# Mutating an antibody Fv against Dopa 4,5-dioxygenase

A lysine projected from a helix of the target, bacterial Dopa 4,5-dioxygenase, within reach of both antibody chains. Small alanine and glycine residues lay beside it, with acidic side chains farther along the helix in either direction. None of these binders was made or tested, so all structures and binding effects are predictions.

Target sequence: MPHFPDYHAHVYFDPEEAEEAGALCKAMKDSLGIAMGRVHSRPVGPHPRGSCQMTIPADRIGEALEWMMLNRGRFTVFCHGNSGNDLADHTAHVMWLGPSEALDISQFLPR

Starting Fv: VH: QVQLVQSGAEVKKPGASVKVSCKGSGYDITKHYMHWVRQAPGQRLEWIGEILALLDYTKYNQKFKGRVTLTVDISASTAYMELSSLRSEDTAVYYCARRNFNEDEDGRGIWGQGTLVTVSS VL: DVVMTQSPLSLPVTPGEPASISCRSSQSLLDDYGDNNLNWYLQKPGQSPQLLIYGDSYRASGVPDRFSGSGSGTDFTLKISRVEAEDVGVYYCMQDLPSPYTFGQGTKVEIK

The two are predicted to dock like this:
């Protein structure tokens, strides 16, 4: 059976919210001991807005989801498992905290 | 315009406490990390701790454990650093600073002007 | 605690000449994303510290391009391609990977 060794959670924000979103992600990193990526104020990769990536080990996903439920406020979070199949990870192995948004998955499609 | 304005210089005796204020304007100080840093004469900069008031989060350098308390008065838009049981080696300039995450939009960071605390018998 | 060690501690310079400051950390500052958590600050005489470089090599907004940072895991360098009179002050490296965040001893740059 497939197993996700870790997860990504992408906190989405508008450009003027970048500092507040960064503070949220840093608080998550400091509270849970999980890795925090850079705060991108413009869309990168498949992401529709500014984003900051958190990498969540599989044994921390339960407490990370609870932390985000309690603390994310208005920020939409796109969370997905990492299986090694990028297309499946961004289409099927997904969950959304807040309203879902359209991703640009073109980079994951076969040539 | 984002500014951090600190309280004035203080002279204290050993064993006393000091409470340095840092008033933030031009942004909501509850939604951003506030860091506190000090610099003793001829010494390197030293991180004291950080506070994020929105999530009631504080973290302290263990060197100061039990002696330092960081708080924010939301209605006054003011952060405070209180240091108790003062010793002569606590003589330093104390700074507040806001952490910047979005490097595209921020200048050289936002630091208060510093507050000299002198501890002398 | 991560120990940050700068050299030299004093750097007299002639305006127009290059300058180079070294910083070493007692452990790797490389995070899981391949980024180095090393920052450079300048404290000009009578002023608060100001950020010059973050993430090892990224200039903060408004910092002249004569300042550049580079490094790997534990060894980092700040370069000033042509020193100007306004560049005098004390330069600090700082790591912000593990708590407590720690600074180097500082490098005093002055006009000789």
């Amino acid at each position: 059976m497939p197993h996700f060794p870790d997860y990504h959670a992408h906190v989405y924000f508008d450009p003027e919210e970048a500092e507040e979103a960064g503070a949220l992600c840093k608080a998550m990193k400091d509270s849970l001991g999980i890795a925090m990526g850079r705060v991108h104020s413009r869309p990168v990769g498949p992401h529709p807005r500014g984003s900051c990536q958190m990498t969540i080990p599989a044994d921390r996903i339960g407490e990370a989801l609870e932390w985000m439920m309690l603390n994310r406020g208005r920020f939409t979070v796109f969370c997905h498992g990492n299986s090694g199949n990028d297309l499946a990870d961004h289409t099927a192995h997904v969950m959304w905290l807040g309203p879902s948004e359209a991703l640009d998955i073109s980079q994951f499609l076969p040539r | 315009q984002v500014q951090l304005v600190q309280s004035g210089a203080e002279v204290k005796k050993p064993g006393a406490s000091v409470k340095v204020s840092c008033k933030g304007s031009g942004y909501d100080i509850t939604k951003h990390y506030m860091h506190w840093v000090r610099q003793a004469p001829g010494q390197r900069l030293e991180w004291i701790g950080e506070i994020l008031a929105l999530l009631d989060y504080t973290k302290y350098n263990q060197k100061f454990k039990g002696r330092v308390t960081l708080t924010v008065d939301i209605s006054a838009s003011t952060a405070y650093m209180e240091l108790s049981s003062l010793r002569s080696e606590d003589t330093a300039v104390y700074y507040c600073a806001r952490r910047n995450f979005n490097e595209d939009e921020d200048g050289r960071g936002i630091w208060g002007q510093g507050t000299l605390v002198t501890v002398s018998s | 605690d991560v120990v940050m060690t700068q050299s030299p501690l004093s750097l007299p310079v002639t305006p127009g000449e290059p300058a180079s400051i070294s910083c070493r950390s007692s452990q790797s500052l490389l995070d899981d994303y391949g980024d180095n958590n090393l920052n450079w600050y300048l404290q000009k005489p009578g002023q608060s510290p100001q950020l010059l470089i973050y993430g090892d090599s990224y200039r903060a907004s408004g910092v002249p391009d004569r300042f550049s940072g580079s490094g790997s895991g534990t060894d980092f360098t700040l370069k000033i391609s042509r020193v100007e009179a306004e560049d005098v002050g004390v330069y600090y490296c700082m790591q912000d990977l593990p708590s407590p965040y720690t600074f180097g001893q500082g490098t005093k740059v002055e006009i000789k």

Numbering runs sequentially along each chain rather than by an antibody scheme, and binder residues are marked VH or VL. In the starting design, which served as the first lead, that lysine, target Lys26, formed a salt bridge with VH Glu50 and a hydrogen bond with VL Tyr101.

## VH Glu50Asp

The binder bearing VH Glu50Asp was predicted to engage the target about as tightly as the current lead did. In CDR-H2, the glutamate had paired with target Lys26 while lying near the like-charged Asp30. The shorter aspartate kept the salt bridge and avoided Asp30, suggesting that any repulsion had cost little. Glutamate stayed.

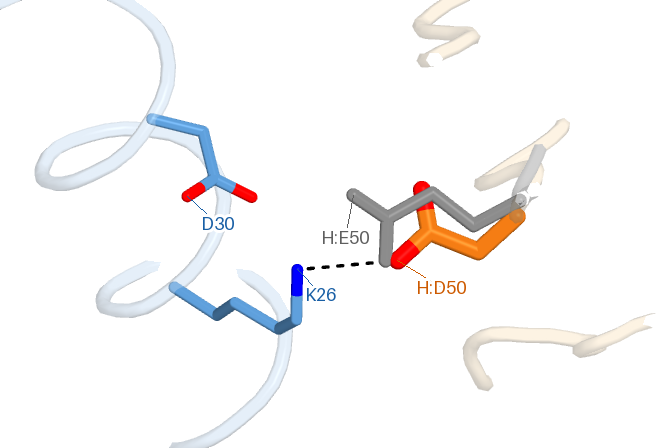
VH Glu50Asp beside target Lys26 and Asp30, with the old side chain gray, the new one orange and target residues blue. Throughout, dashed lines are the polar contacts of just the one model drawn; the discussion ignores those that don't recur across predictions.

## VH Leu52Tyr + Glu103Leu

The affinity of VH Leu52Tyr + Glu103Leu was estimated to be far higher than that of the current lead. In CDR-H2, leucine had touched target Ala23, whereas tyrosine covered Ala27 too. Alanines leave a helix surface low and open, which can suit a broad ring.

In CDR-H3, VH Glu103 had grazed target Arg38, and its replacement grazed Glu19. VH His32 also gained contact with target Glu20. Wider coverage and less negative charge near an acidic patch may both have helped. The pair was carried forward.

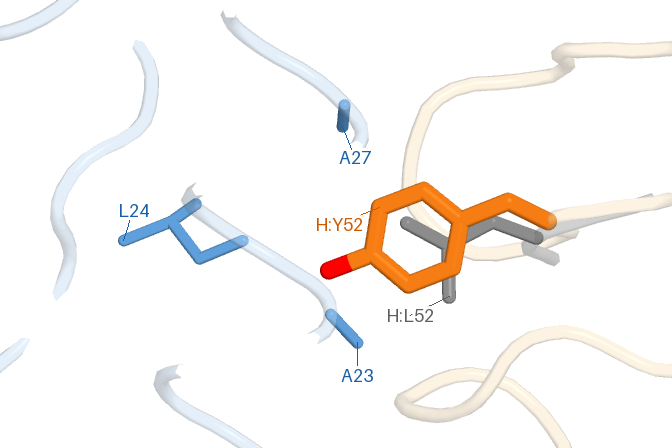
VH Leu52Tyr with target Ala23, Leu24 and Ala27.

## VH Asn102Ala

The binder with VH Asn102Ala was expected to bind more avidly than the current lead. Both versions of this CDR-H3 residue hydrogen-bonded to target Glu19 through the backbone, so that bond did not need the asparagine side chain. Elsewhere, VL Tyr33 gained a hydrogen bond to the backbone of target Thr55. The local contacts did not explain the improvement, but alanine joined the lead.

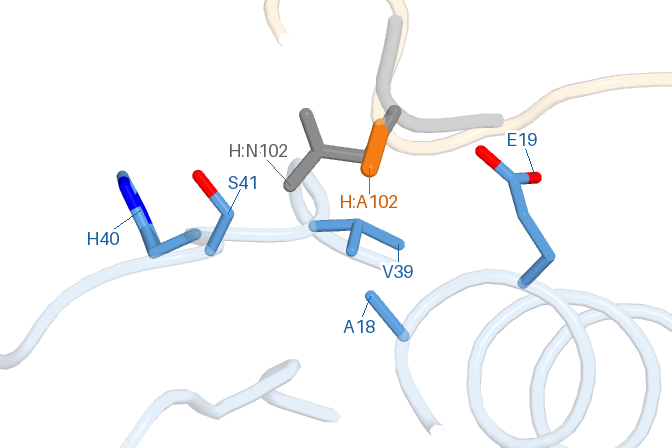
VH Asn102Ala with target Ala18, Glu19, Val39, His40 and Ser41.

## VH Tyr52Phe + Tyr57Val + Asp104Thr

Built from the current lead, VH Tyr52Phe + Tyr57Val + Asp104Thr was modelled as neither appreciably stronger nor weaker. Phenylalanine still covered target Ala23 and Ala27, suggesting that the hydroxyl was dispensable. Valine, also in CDR-H2, only brushed target Asp30, where tyrosine had rested, and threonine in CDR-H3 gave up a hydrogen bond to target Ser41. A new salt bridge from VH Lys59 to target Asp30 may have offset those losses. The lead was unchanged.

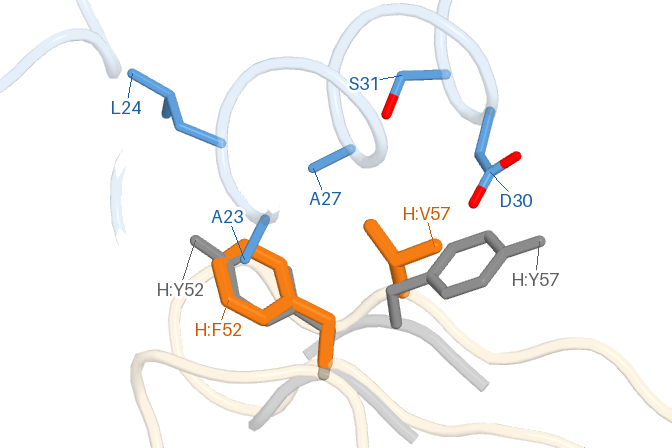
VH Tyr52Phe + Tyr57Val with target Ala23, Ala27, Asp30 and Ser31.

## VH Tyr52Arg

The computed interaction suffered greatly with VH Tyr52Arg. Arginine hydrogen-bonded to the backbone of target Ala23 but lost the ring's packing over Ala23 and Ala27. VH Leu55 also left target Trp67 and Asn71 for Ala27, and a new salt bridge between VH Lys31 and target Glu20 did not compensate. A flexible, charged side chain probably suited the nonpolar patch poorly. Tyrosine was retained.

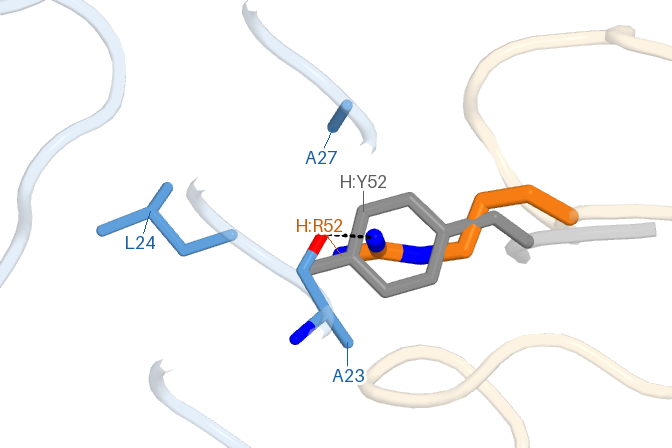
VH Tyr52Arg with target Ala23, Leu24 and Ala27.

## VH Lys31Val

For VH Lys31Val, the predicted effect was inconsequential. This CDR-H1 lysine had leaned against target Glu20 while bringing its positive charge near Arg74. Valine preserved the contact and removed the charge, which apparently mattered little either way. The mutation was not adopted at this step.

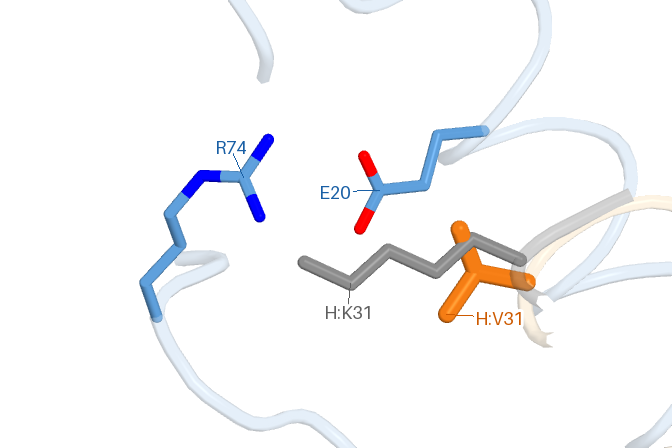
VH Lys31Val with target Glu20 and Arg74.

## VH Arg108Lys

The binder bearing VH Arg108Lys was predicted to hold the target about as tightly as the current lead did. Neither residue made a persistent target contact from this CDR-H3 position, and the exchange conserved the charge, so little changed at the interface. Arginine stayed.

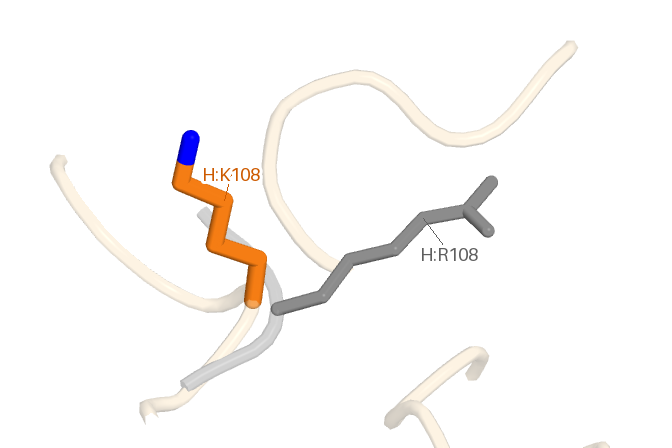
VH Arg108Lys, with no target residue near enough to draw.

## VH Tyr33His + Leu55Tyr + Asn100Lys

The affinity of VH Tyr33His + Leu55Tyr + Asn100Lys was estimated to be far lower than that of the current lead. In CDR-H1, VH Tyr33 had lain across target Ala23, Lys26 and Ala27, hydrogen-bonding to Asp30 and the Ala27 backbone. The shorter histidine maintained none of this.

The new VH Tyr55 met target Ala23 and Leu24 instead of Trp67 and Asn71, while VH Tyr52 lost target Ala27. VH Lys100 touched target Glu19 as asparagine had. Losing the VH Tyr33 network was a plausible cause, though it was not isolated. All three mutations were dropped.

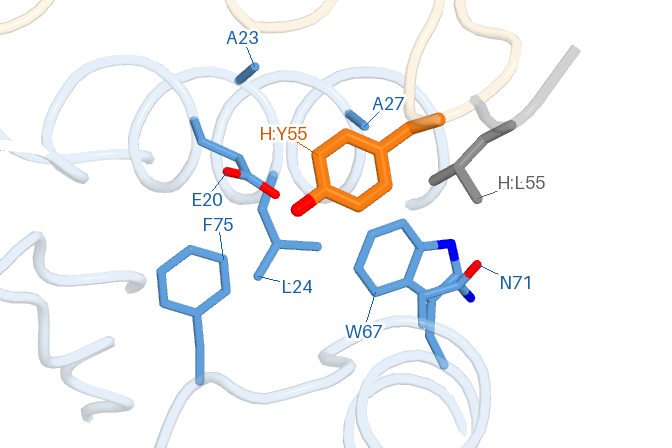
VH Leu55Tyr with target residues including Ala23, Leu24, Trp67 and Asn71.

## VH Lys31Val + Leu54Lys + Tyr57Ile

The binder with VH Lys31Val + Leu54Lys + Tyr57Ile was expected to bind more avidly than the current lead. Valine again kept the contact with target Glu20. In CDR-H2, VH Leu54 had lacked a stable partner, but lysine reached the backbone of target Asn71 with a hydrogen bond. Isoleucine settled against target Ala27 rather than Asp30, while VH Lys59 met Asp30 and formed a salt bridge.

Valine alone had been neutral, and that salt bridge had appeared before without a net gain, so no single change could take the credit. All three entered the lead.

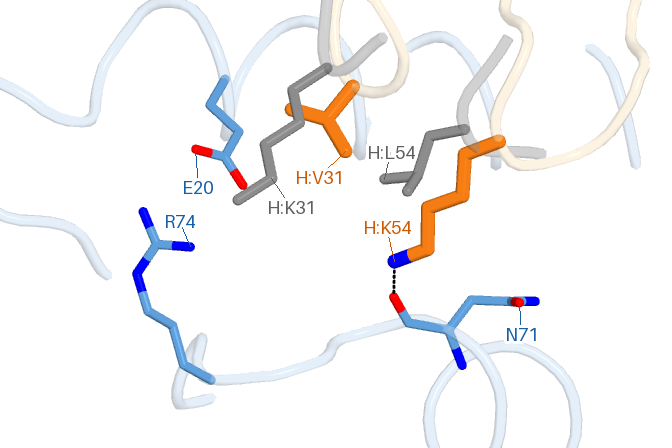
VH Lys31Val + Leu54Lys with target Glu20, Asn71 and Arg74.

## VH Ile57Leu + Phe101Ser + Asp104Glu

Derived from the current lead, VH Ile57Leu + Phe101Ser + Asp104Glu was modelled as the weaker binder. Leucine preserved the contact with target Ala27, and glutamate lost only a glancing touch on Glu19. The larger structural change involved VH Phe101 in CDR-H3, whose ring had nestled among target Gly22, Ala23, Lys26, Met36 and Val39.

Serine left that surface uncovered, and the backbone hydrogen bonds from VH positions 101 and 102 to target Glu19 disappeared. These losses probably outweighed gains such as a salt bridge between VH Arg98 and target Glu19. The mutant was set aside.

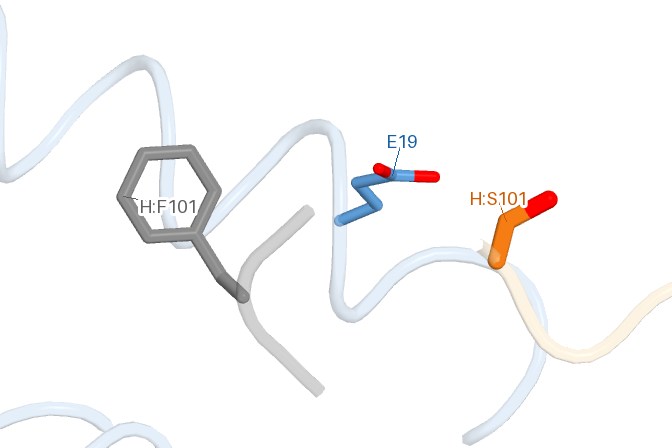
VH Phe101Ser near target Glu19, with the old binder overlaid on the new pose.

## VH Phe101Tyr

The computed interaction was essentially unaffected by VH Phe101Tyr. Tyrosine kept the backbone hydrogen bond to target Glu19 and the packing along Gly22, Ala23 and Lys26, but lost Met36 and Val39. VH Asp104 gained a hydrogen bond to the backbone of target Ser41, while VL Tyr101 lost its bond to target Lys26. An aromatic ring against the helix seemed sufficient. Phenylalanine remained.

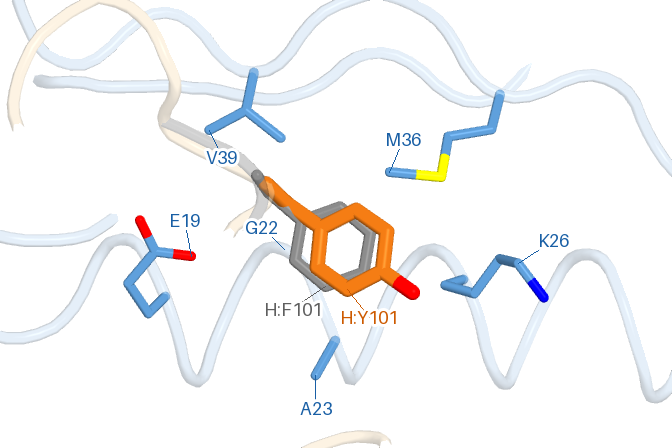
VH Phe101Tyr with target Glu19, Gly22, Ala23, Lys26, Met36 and Val39.

## VH Tyr52Phe + Ile57Tyr + Arg99Gln

The predicted verdict on VH Tyr52Phe + Ile57Tyr + Arg99Gln was that it made little difference. Phenylalanine held target Ala27 but not Ala23. Tyrosine returned to target Asp30, and VH Lys59 lost its salt bridge there. In CDR-H3, glutamine rested against target Lys26 without arginine's like charge, a relief that may have balanced the losses. The lead stood.

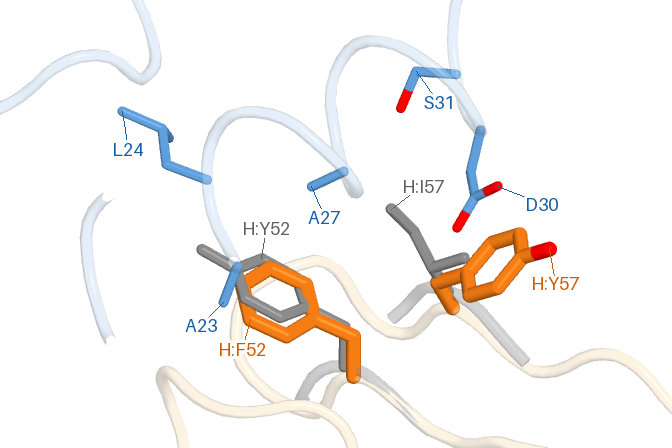
VH Tyr52Phe + Ile57Tyr with target Ala23, Ala27, Asp30 and Ser31.

## VH Tyr52Ile + Ile57Leu + Phe101Gln

The binder bearing VH Tyr52Ile + Ile57Leu + Phe101Gln was predicted to engage the target far less tightly than the current lead did. VH Ile52 scarcely reached target Ala23, although VH Leu57 still met target Ala27. Glutamine kept the backbone bond to target Glu19, but its packing shrank to Gly22. Removing both rings probably left the helix poorly covered, though their separate costs were unknown. Nothing was carried forward.

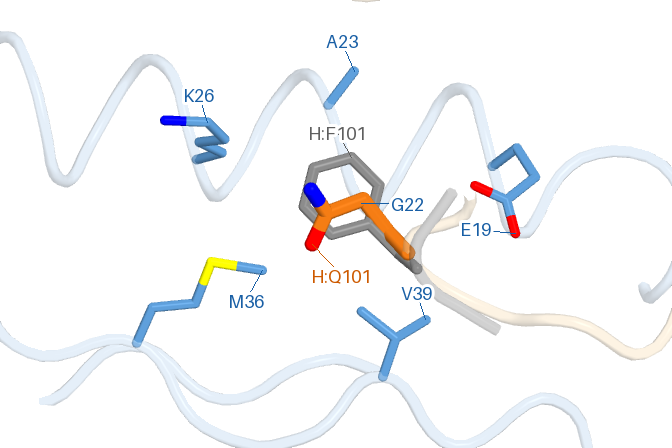
VH Phe101Gln with target Glu19, Gly22, Ala23, Lys26, Met36 and Val39.

## VL Tyr33His

The affinity of VL Tyr33His was estimated to be close to that of the current lead. This CDR-L1 position faced the target's strands. Like tyrosine, histidine lay against target Ala35, Met36 and Gly37 and hydrogen-bonded to Gln53 and Thr55. It lost packing against Gln53 but added a bond to the Met36 backbone, so either polar ring appeared to fit. Tyrosine was kept.

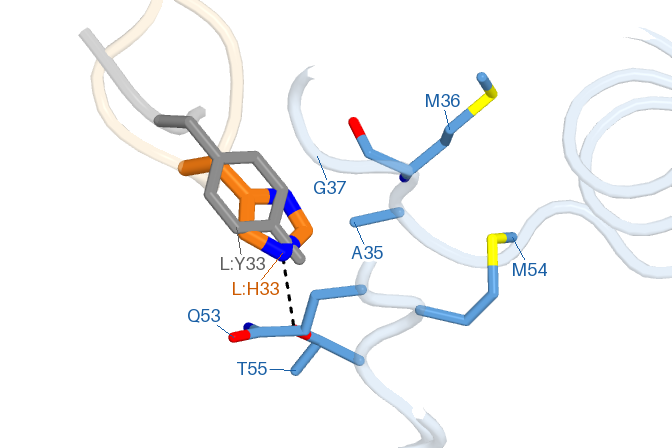
VL Tyr33His with target Ala35, Met36, Gly37, Gln53 and Thr55.

## VH Lys54Gln

The binder with VH Lys54Gln was expected to bind about as avidly as the current lead. Glutamine lost the hydrogen bond to the backbone of target Asn71 and found no lasting replacement. That bond therefore seemed to contribute little, despite having appeared in an improved mutant. Lysine stayed.

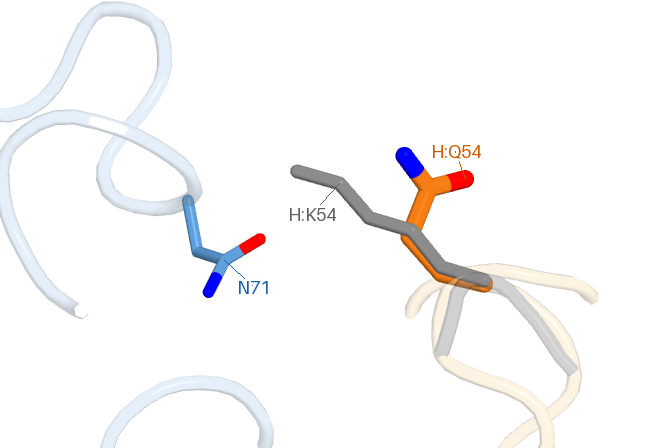
VH Lys54Gln with target Asn71.

## The resulting design

The best design combined VH Lys31Val + Leu52Tyr + Leu54Lys + Tyr57Ile + Asn102Ala + Glu103Leu with an unchanged VL. It was predicted to bind far better than the starting Fv, and its interface was modelled with confidence.

Final Fv: VH: QVQLVQSGAEVKKPGASVKVSCKGSGYDITVHYMHWVRQAPGQRLEWIGEIYAKLDITKYNQKFKGRVTLTVDISASTAYMELSSLRSEDTAVYYCARRNFALDEDGRGIWGQGTLVTVSS VL: DVVMTQSPLSLPVTPGEPASISCRSSQSLLDDYGDNNLNWYLQKPGQSPQLLIYGDSYRASGVPDRFSGSGSGTDFTLKISRVEAEDVGVYYCMQDLPSPYTFGQGTKVEIK

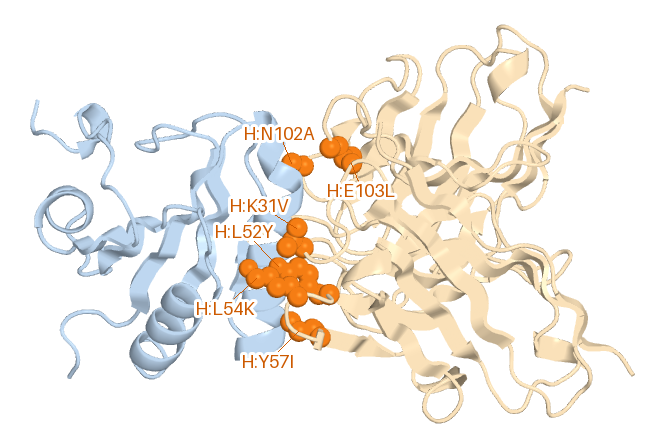
The whole final complex, with the target pale blue, the binder pale orange and side chains that differ from the start as orange spheres.

## What this target wants from a binder

The predictions favored aromatic rings against the target helix: tyrosine or phenylalanine at VH 52 over the alanine patch, and phenylalanine or tyrosine at VH 101 along target Gly22, Ala23 and Lys26. They also supported keeping VH Tyr33, with its reach to target Asp30, although that evidence came from a combined mutant.

Around this core, the favored design had alanine at VH 102 and leucine at VH 103, with the CDR-H3 backbone hydrogen-bonded to target Glu19. Either acidic residue at VH 50 paired with target Lys26, and tyrosine or histidine at VL 33 suited the strands. VH 31, 54 and 57 appeared more permissive.

The predictions argued against arginine at VH 52 and against combinations that put histidine at VH 33 or a nonaromatic polar residue at VH 101. Where rings lost their hold on the helix, new hydrogen bonds or salt bridges did not restore predicted binding.